# Nanobody substitutions against holo-[acyl-carrier-protein] synthase

The nanobody covered a stretch of β-strands, with adjoining helices and loops, on holo-[acyl-carrier-protein] synthase from Eubacteriales. This surface mixes exposed hydrophobic side chains with acidic and basic ones. Every structure and binding effect described here was computed, not measured.

Target sequence: MANNLFIRVGTDVIEIKRIRRASRNPKFLANYFSADEIRYLVSRKLSAELIAENYCAKMAFAKAIGTGFRIIRPNEITILRDRIGSPFIITTGRAKMLEEREHYEFNVSVAHCKDYATATVIVNRV

Starting nanobody: QVQLVESGGGLVQAEGSLRLSCLVSGDISRRYELGWYRQAPGKQREFVARIIFNGITDYADSVRGRFTISKDNSKKTLYLQMGSLQPEDTAVYYCRLNSSLIYWGQGTQVTVSS

Here is the predicted structure of the unmutated complex.
């Protein structure tokens, strides 16, 4: 009894200095990040590395589900860290509606070096 | 790692009430998403209710106004108070925890008779 296995993967990479420049504009932060993400990022002194990781995670998410940001908005995809620093995703708004309709489950990994941040999102169905 | 154990299911007549409990083997005061899902025979698992960001509640349209999700951090327990139950609420109800990993309970059966 083999079910059709649904797994999709998205990844993204970005220069941290591009994010540092973009983050000077409050509209960039408000458009791309949820209120809970902004609270988290402020608690980390608006680290360009962490902002870049979360930005990459949203791009990777959109690639993994294949919709881009026509239906969902980036600030409906909240990426936070647990107590040991591992990232996880909470969706809201239209992103949550899509998750419910498609029965998606998400997993995310993020990383950065001196100049770049990257993220990978895996989507499966439950 | 983390275990979720649901309880409180059973057989109830239409318009009746049940309270489901989900005991979590770890701290839930800093968990950002705790929720309930259900699966009726022959159907896909569907969202019922959640608590996100340790306070904001969200419900599927089919249960809004009839079900209430809550938690007690000291008891490490997530609750689902189900009222005005209808036969279409018959399903196995699952507790879900989303942190860096996603955990599911084994489920508890709710059967609503007409």
């Amino acid at each position: 009894m083999a079910n059709n296995l649904f797994i999709r993967v998205g990844t993204d990479v970005i220069e941290i200095k591009r994010i540092r420049r973009a983050s000077r504009n409050p509209k960039f932060l408000a458009n791309y990040f949820s209120a809970d993400e902004i609270r988290y990022l402020v608690s980390r002194k608006l680290s360009a590395e962490l902002i870049a990781e979360n930005y990459c995670a949203k791009m990777a998410f959109a690639k993994a589900i294949g919709t881009g940001f026509r239906i969902i908005r980036p600030n409906e995809i909240t990426i936070l860290r647990d107590r040991i620093g591992s990232p996880f995703i909470i969706t809201t708004g239209r992103a949550k509606m899509l998750e419910e309709r498609e029965h998606y489950e998400f997993n995310v990994s993020v990383a950065h070096c001196k100049d770049y941040a990257t993220a990978t999102v895996i989507v499966n169905r439950v | 790692q983390v275990q979720l154990v649901e309880s409180g299911g059973g057989l109830v007549q239409a318009e009746g009430s049940l309270r489901l409990s989900c005991l979590v083997s770890g701290d839930i005061s800093r968990r950002y998403e705790l929720g309930w899902y259900r699966q009726a025979p022959g159907k896909q698992r569907e969202f019922v209710a959640r608590i996100i960001f340790n306070g904001i509640t969200d419900y599927a349209d089919s249960v809004r106004g009839r079900f209430t999700i809550s938690k007690d951090n000291s008891k490490k327990t997530l609750y689902l108070q189900m009222g005005s139950l209808q036969p279409e609420d018959t399903a196995v109800y699952y507790c879900r925890l989303n942190s860096s990993l996603i955990y599911w309970g084994q489920g508890t059966q709710v059967t609503v008779s007409s």

Numbering is sequential along each chain and follows no antibody scheme. Target residues are identified as such, and all others belong to the nanobody.

In the starting model, Y32, E33, I52 and F53 lay over the hydrophobic strand residues L80, F88 and I90 of the target. CDR3 reached target D82, S86, I89 and E105, while framework residues met target K96, E100, H103 and E105. Each round was built on and compared with the parent sequence, meaning the best design up to that point.

Round 1. S29G/S99T changed a CDR1 serine with no stable target contact and a CDR3 serine that grazed target D82 and F88. Predicted binding was stronger, and this variant became the parent sequence. Neither new residue added a contact, but CDR1 engaged differently: D27 formed a salt bridge with target R83, and R31 rested on target L80 and hydrogen-bonded to the backbone of target R81. Y32 lost its packing against target L80 and F88, and Y37 its hydrogen bond to target K96. Glycine may have let the loop rearrange, although neither substitution was tested alone.

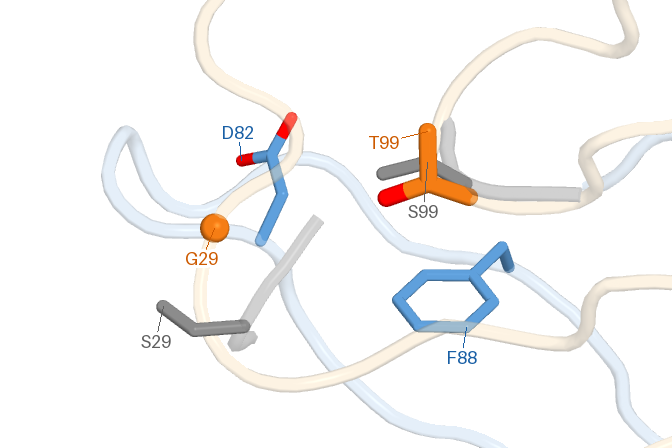
S29G/S99T near target D82 and F88, with old side chains in gray, new ones in orange and target residues in blue. Only one of the repeated predictions is pictured each time, with dashes for its possible hydrogen bonds; the text follows the consensus of the predictions, so the two can differ.

Round 2. R31F/N98L replaced the CDR1 arginine, which contacted target L80, R81 and F88, and a CDR3 asparagine hydrogen-bonded to the backbone of target I89. The pair was predicted to be strongly deleterious. The nanobody could not be placed reliably, leaving no new contacts to interpret. Neither new side chain can form hydrogen bonds, but their separate effects were unresolved.

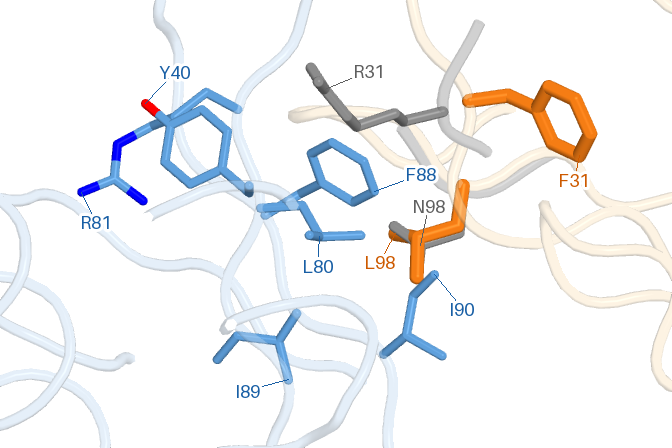
R31F/N98L laid onto the parent's pose, with target Y40, L80, R81, F88, I89 and I90.

Round 3. R31Y alone exchanged the arginine that lay across target L80 and F88 and bonded to the backbone of target R81. It was expected to reduce affinity and was not kept. Y31 made no lasting target contact, although Y37 regained its hydrogen bond to target K96. In this sequence background, the rigid ring apparently failed to settle where the flexible arginine had.

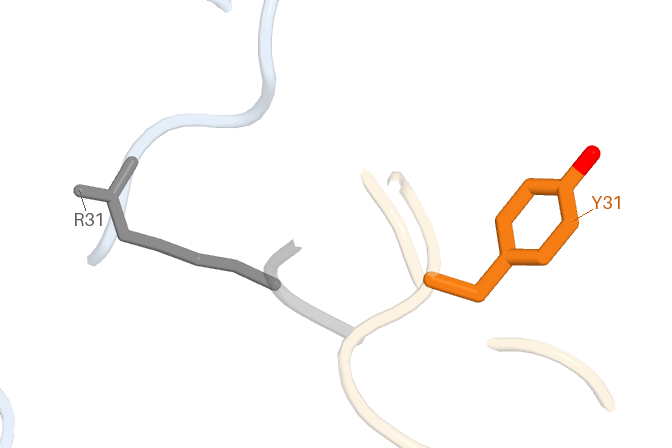
R31Y with the parent laid onto the variant's pose and no target residue close enough to draw.

Round 4. F53A/N54T/S100G altered CDR2, where F53 covered target D36, L80 and I90 and N54 hydrogen-bonded to target D36. It also altered CDR3, where S100 bonded to target D82 and leaned on target S86. Predicted binding was weaker. T54 kept the hydrogen bond, but A53 lost contact and G100 only brushed target F88. Y37 gained contact with target E100, while contacts with target I89, H103 and E105 were lost and R96 approached the similarly charged target K96. Removal of the ring or the serine hydroxyl probably contributed.

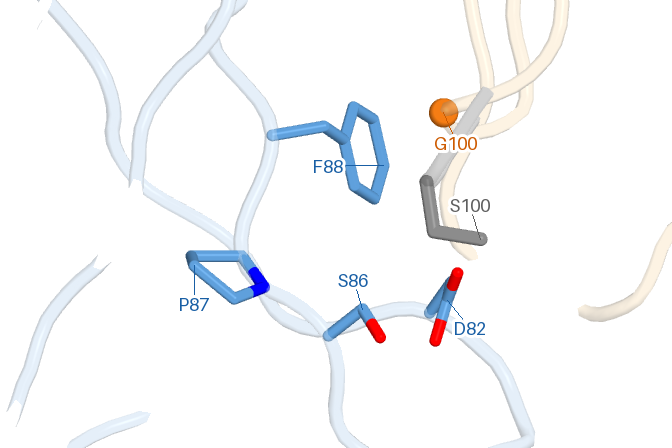
S100G with target D82, S86, P87 and F88.

Round 5. S100D put an aspartate in place of the serine hydrogen-bonded to target D82. This was predicted to diminish binding sharply, and no dependable model of the complex emerged. A likely reason is that serine can donate a hydrogen bond to the target carboxylate, whereas a second carboxylate would repel it.

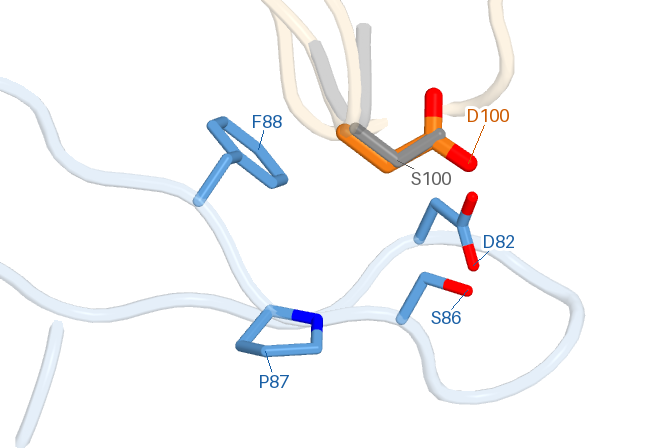
S100D superimposed on the parent's pose, beside target D82, S86, P87 and F88.

Round 6. In E33F/F53R/T99M, the replaced CDR1 glutamate had touched target I90 and formed a salt bridge with target K96. F53 had covered target D36, L80 and I90, and T99 had skimmed target D82 and F88. Predicted binding was much weaker. The nanobody adopted a different pose, with R53 against target F88 and salt-bridged to target D82, F33 just reaching target E105 and F106, and M99 out of contact. Losing both a charge pair and a hydrophobic anchor may have undermined the original orientation.

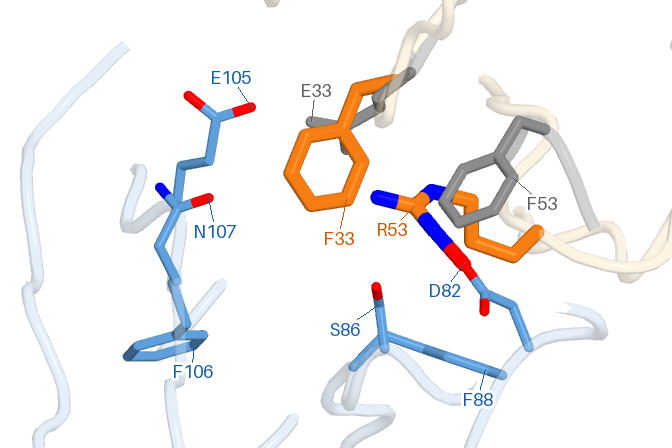
E33F/F53R with the parent laid onto the variant's pose, showing target D82, F88, E105 and F106.

Round 7. L101R changed a CDR3 leucine that had no persistent contact with the target. The substitution was predicted to be neutral, and the parent sequence was retained. R101 also stayed clear of the target, which probably explains why so different a side chain mattered so little.

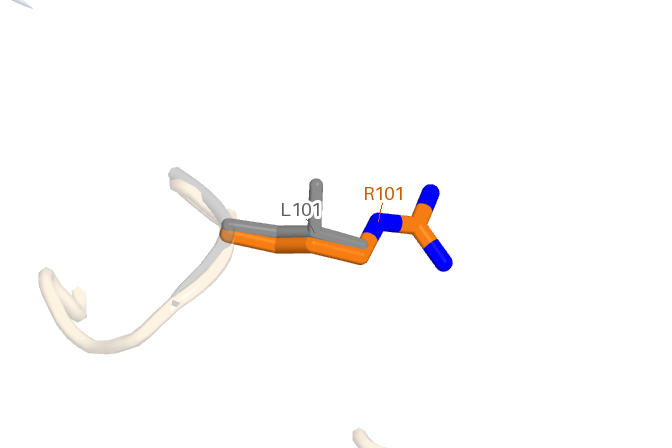
L101R, with no target residue near enough to be shown.

Round 8. R31F/N54S/N98L replaced residues that hydrogen-bonded, respectively, to the target's R81 backbone, D36 and I89 backbone. The combination was expected to reduce affinity greatly. Its placement was too uncertain for contacts to explain the result, but adding N54S evidently did not rescue the pair from round 2.

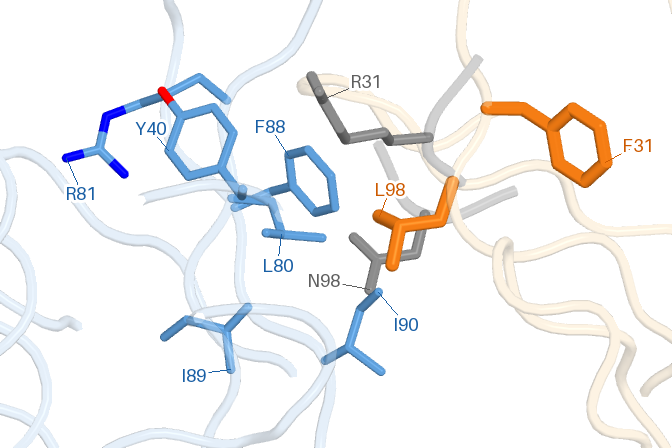
R31F/N98L with target Y40, L80, R81, F88, I89 and I90.

Round 9. R31Y/S100F introduced aromatic rings where arginine had contacted target L80, R81 and F88 and serine had contacted target D82 and S86. Predicted binding fell steeply, and the model gave no trustworthy orientation. Because R31Y alone had cost less, S100F probably added to the damage, by removing the hydroxyl or crowding target D82.

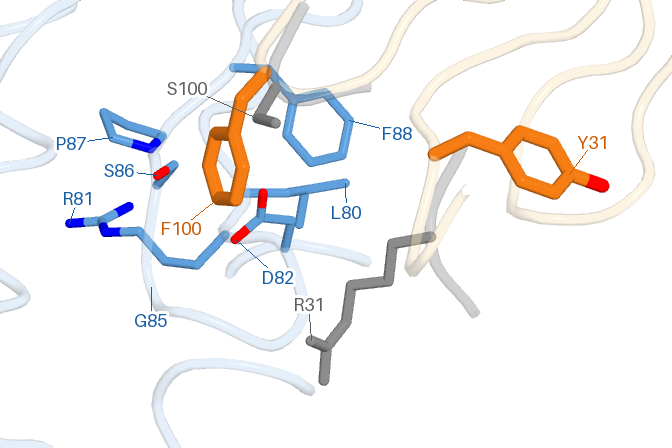
R31Y/S100F overlaid on the parent's pose, with target L80, R81, D82, S86 and F88.

Round 10. D58T replaced a CDR2 aspartate that lacked any consistent target contact. It was predicted to boost binding and was carried into the parent sequence. T58 lightly touched target K96 and M97. Y37 now lay against target E100 and hydrogen-bonded to it, and N54 sat closer against target D36, while the hydrogen bonds from R31 to target R81 and from R45 to target H103 disappeared. The threonine's own contacts seem too light to explain the gain; removing a negative charge may have eased the approach to target E100.

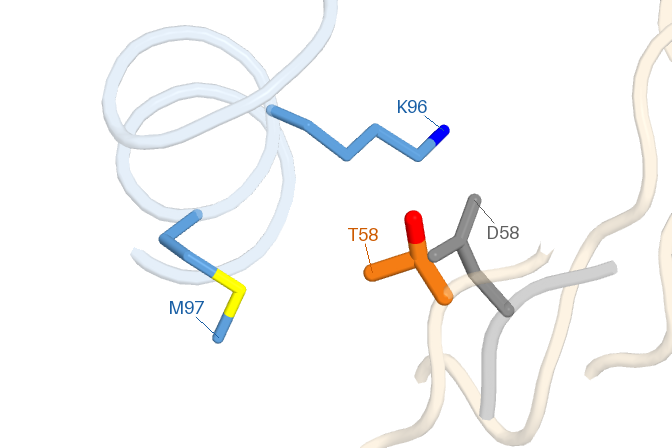
D58T beside target K96 and M97.

Round 11. R50W/I52N changed two CDR2 residues. R50 had hydrogen-bonded to the backbone of target T91 and lain along target K96 despite their shared charge, while I52 had only grazed target D36 and I90. The pair was predicted to be highly deleterious, and no reliable pose was found. Any relief of charge repulsion was perhaps outweighed by the lost backbone bond, the bulk of tryptophan or the change at position 52.

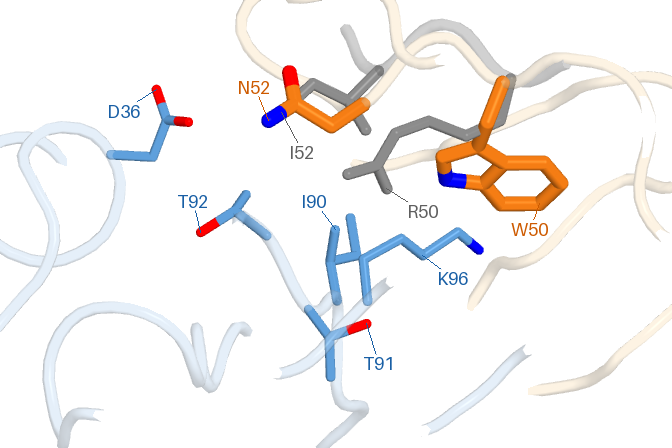
R50W/I52N laid onto the parent's pose, with target D36, I90, T91, T92 and K96.

Round 12. R30D/R31Y/N98L replaced R30, which had no stable contact, R31, which by now rested on target Y40 and L80, and N98, still bonded to the backbone of target I89. The set was expected to enhance affinity and became the parent sequence. Y31 spread over target Y40, L80 and F88, a patch well suited to an aromatic ring. D30 stayed out of contact, L98 lightly met target I89 and I90, and E33 and N54 lost their packing against target I90 and D36, respectively. Since R31Y alone was unfavorable in round 3, its fit here probably depended on D30, L98 or the inherited T58, whose roles were not separated.

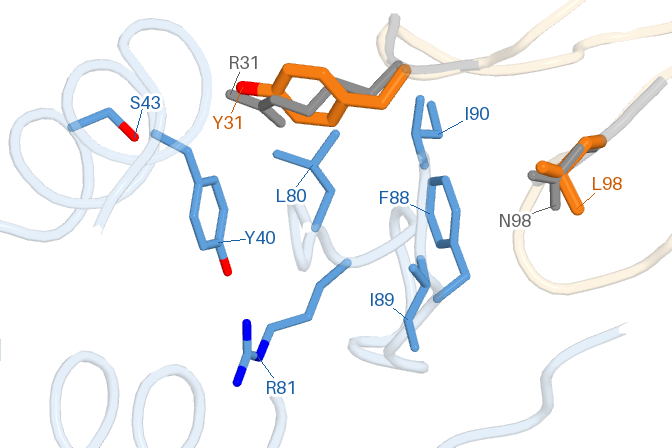
R31Y/N98L among target Y40, L80, F88, I89 and I90.

Round 13. E33D/R50H shortened two neighbors of target K96: the glutamate salt-bridged to it, and the arginine that also bonded to the backbone of target T91. Predicted binding was far weaker. D33 kept the salt bridge, D33 and I52 lay against target I90, and N54 regained its packing with target D36. H50 still touched target K96 but no longer bonded to target T91. That loss is the likeliest cause, though R50H was not tested alone.

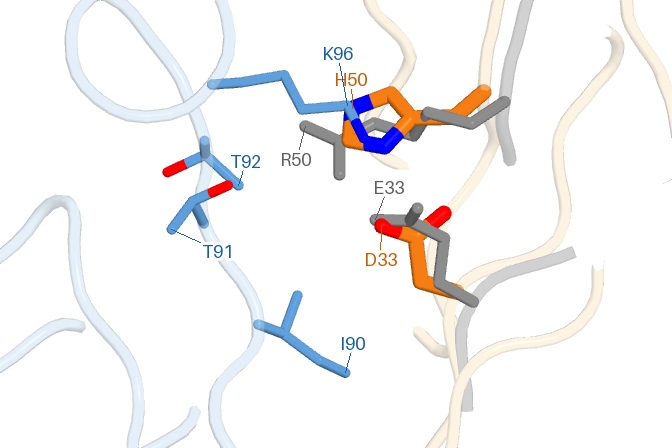
E33D/R50H with target I90, T91, T92 and K96.

Round 14. F53D/T58D/R96Y replaced the ring over target D36, L80 and I90, reverted the threonine near target K96 and M97, and removed a CDR3 arginine close to target K96. Together they were predicted to diminish binding severely. The complex could not be modelled with confidence. Placing a carboxylate beside an acidic residue and a hydrophobic patch was plausibly costly, as was undoing round 10.

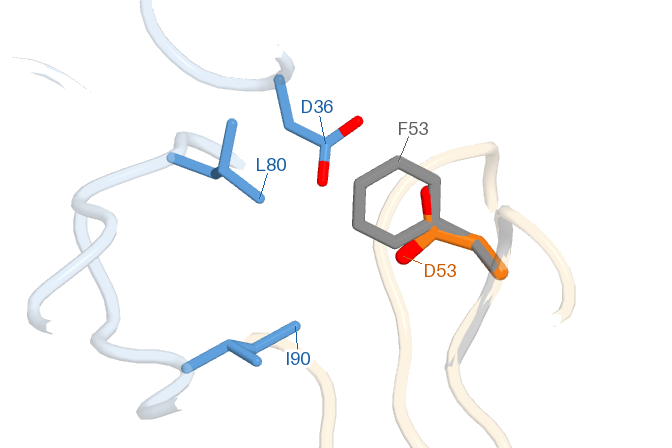
F53D superimposed on the parent's pose, with target D36, L80 and I90.

Round 15. Y32F/N54Y/S100V changed a tyrosine in marginal contact with target I90, the asparagine bonded to target D36, and the serine that bonded to target D82 and now touched target F88. A large loss of affinity was expected. No credible pose was available to explain it, but replacing the hydrogen-bond partners of both target aspartates may have contributed.

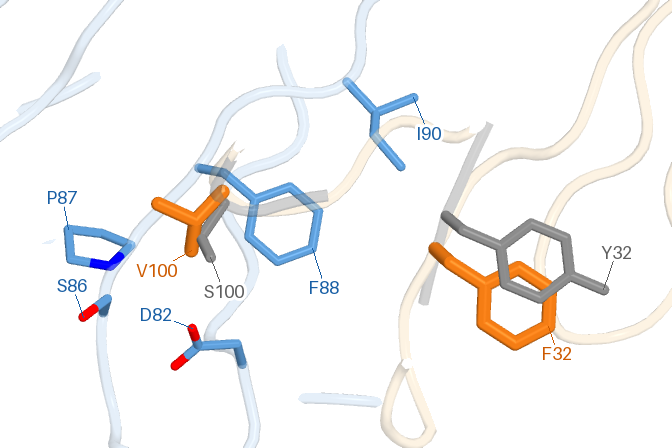
Y32F/S100V with target D82, S86, P87, F88 and I90.

Round 16. Y32K/R50Y/R96Q replaced the tyrosine near target I90 and both arginines near target K96, including the one bonded to target T91. Predicted binding was much weaker, and the nanobody's position was left uncertain. As in rounds 11 and 13, the result was consistent with a need for R50, although the accompanying substitutions could also have been responsible.

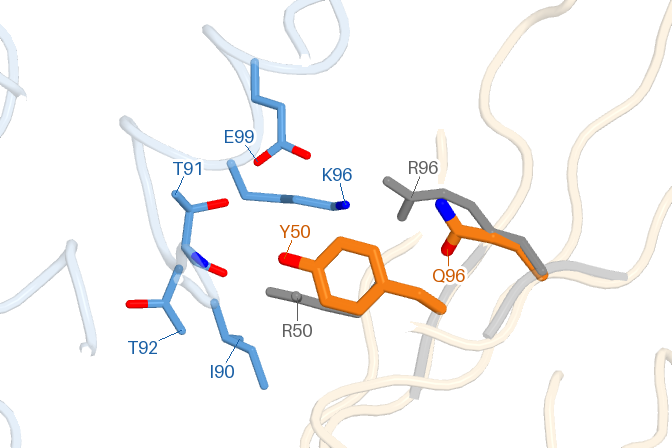
R50Y/R96Q overlaid on the parent's pose, with target I90, T91, T92, K96 and E99.

The best design was that of round 12, carrying S29G/R30D/R31Y/D58T/N98L/S99T. Its predicted binding was far stronger than that of the starting nanobody, and its interface was modelled with confidence.

Final nanobody: QVQLVESGGGLVQAEGSLRLSCLVSGDIGDYYELGWYRQAPGKQREFVARIIFNGITTYADSVRGRFTISKDNSKKTLYLQMGSLQPEDTAVYYCRLLTSLIYWGQGTQVTVSS

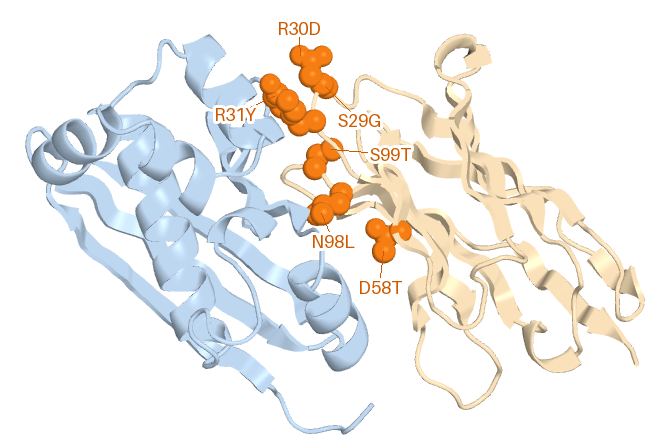
The whole final complex, with the target in pale blue, the nanobody in pale orange and side chains that differ from the start as orange spheres.

The predictions favored aromatic cover for the target's hydrophobic patch, with Y31 over target Y40, L80 and F88, and F53 over target L80 and I90. Tyrosine at position 31 was favored only in the company of D30, T58 and L98, so these are best kept together. Around the patch, the models favored small hydrogen-bond donors facing aspartates (N54 to target D36, S100 to target D82) and acidic residues facing basic ones (D27 to target R83, E33 to target K96). A long donor, R50, reached the backbone of target T91. Y37, Q44 and F47 in the framework, with I102 in CDR3, extended the interface across target K96, E100, H103 and E105.

The clearest thing to avoid was a negative charge at position 100. Variants that otherwise replaced S100, put a small or charged residue at position 53, or removed R50 also had weaker predicted binding, though all carried other substitutions too. The like charges of R50 and R96 near target K96 were tolerated, and no variant that removed either improved the prediction.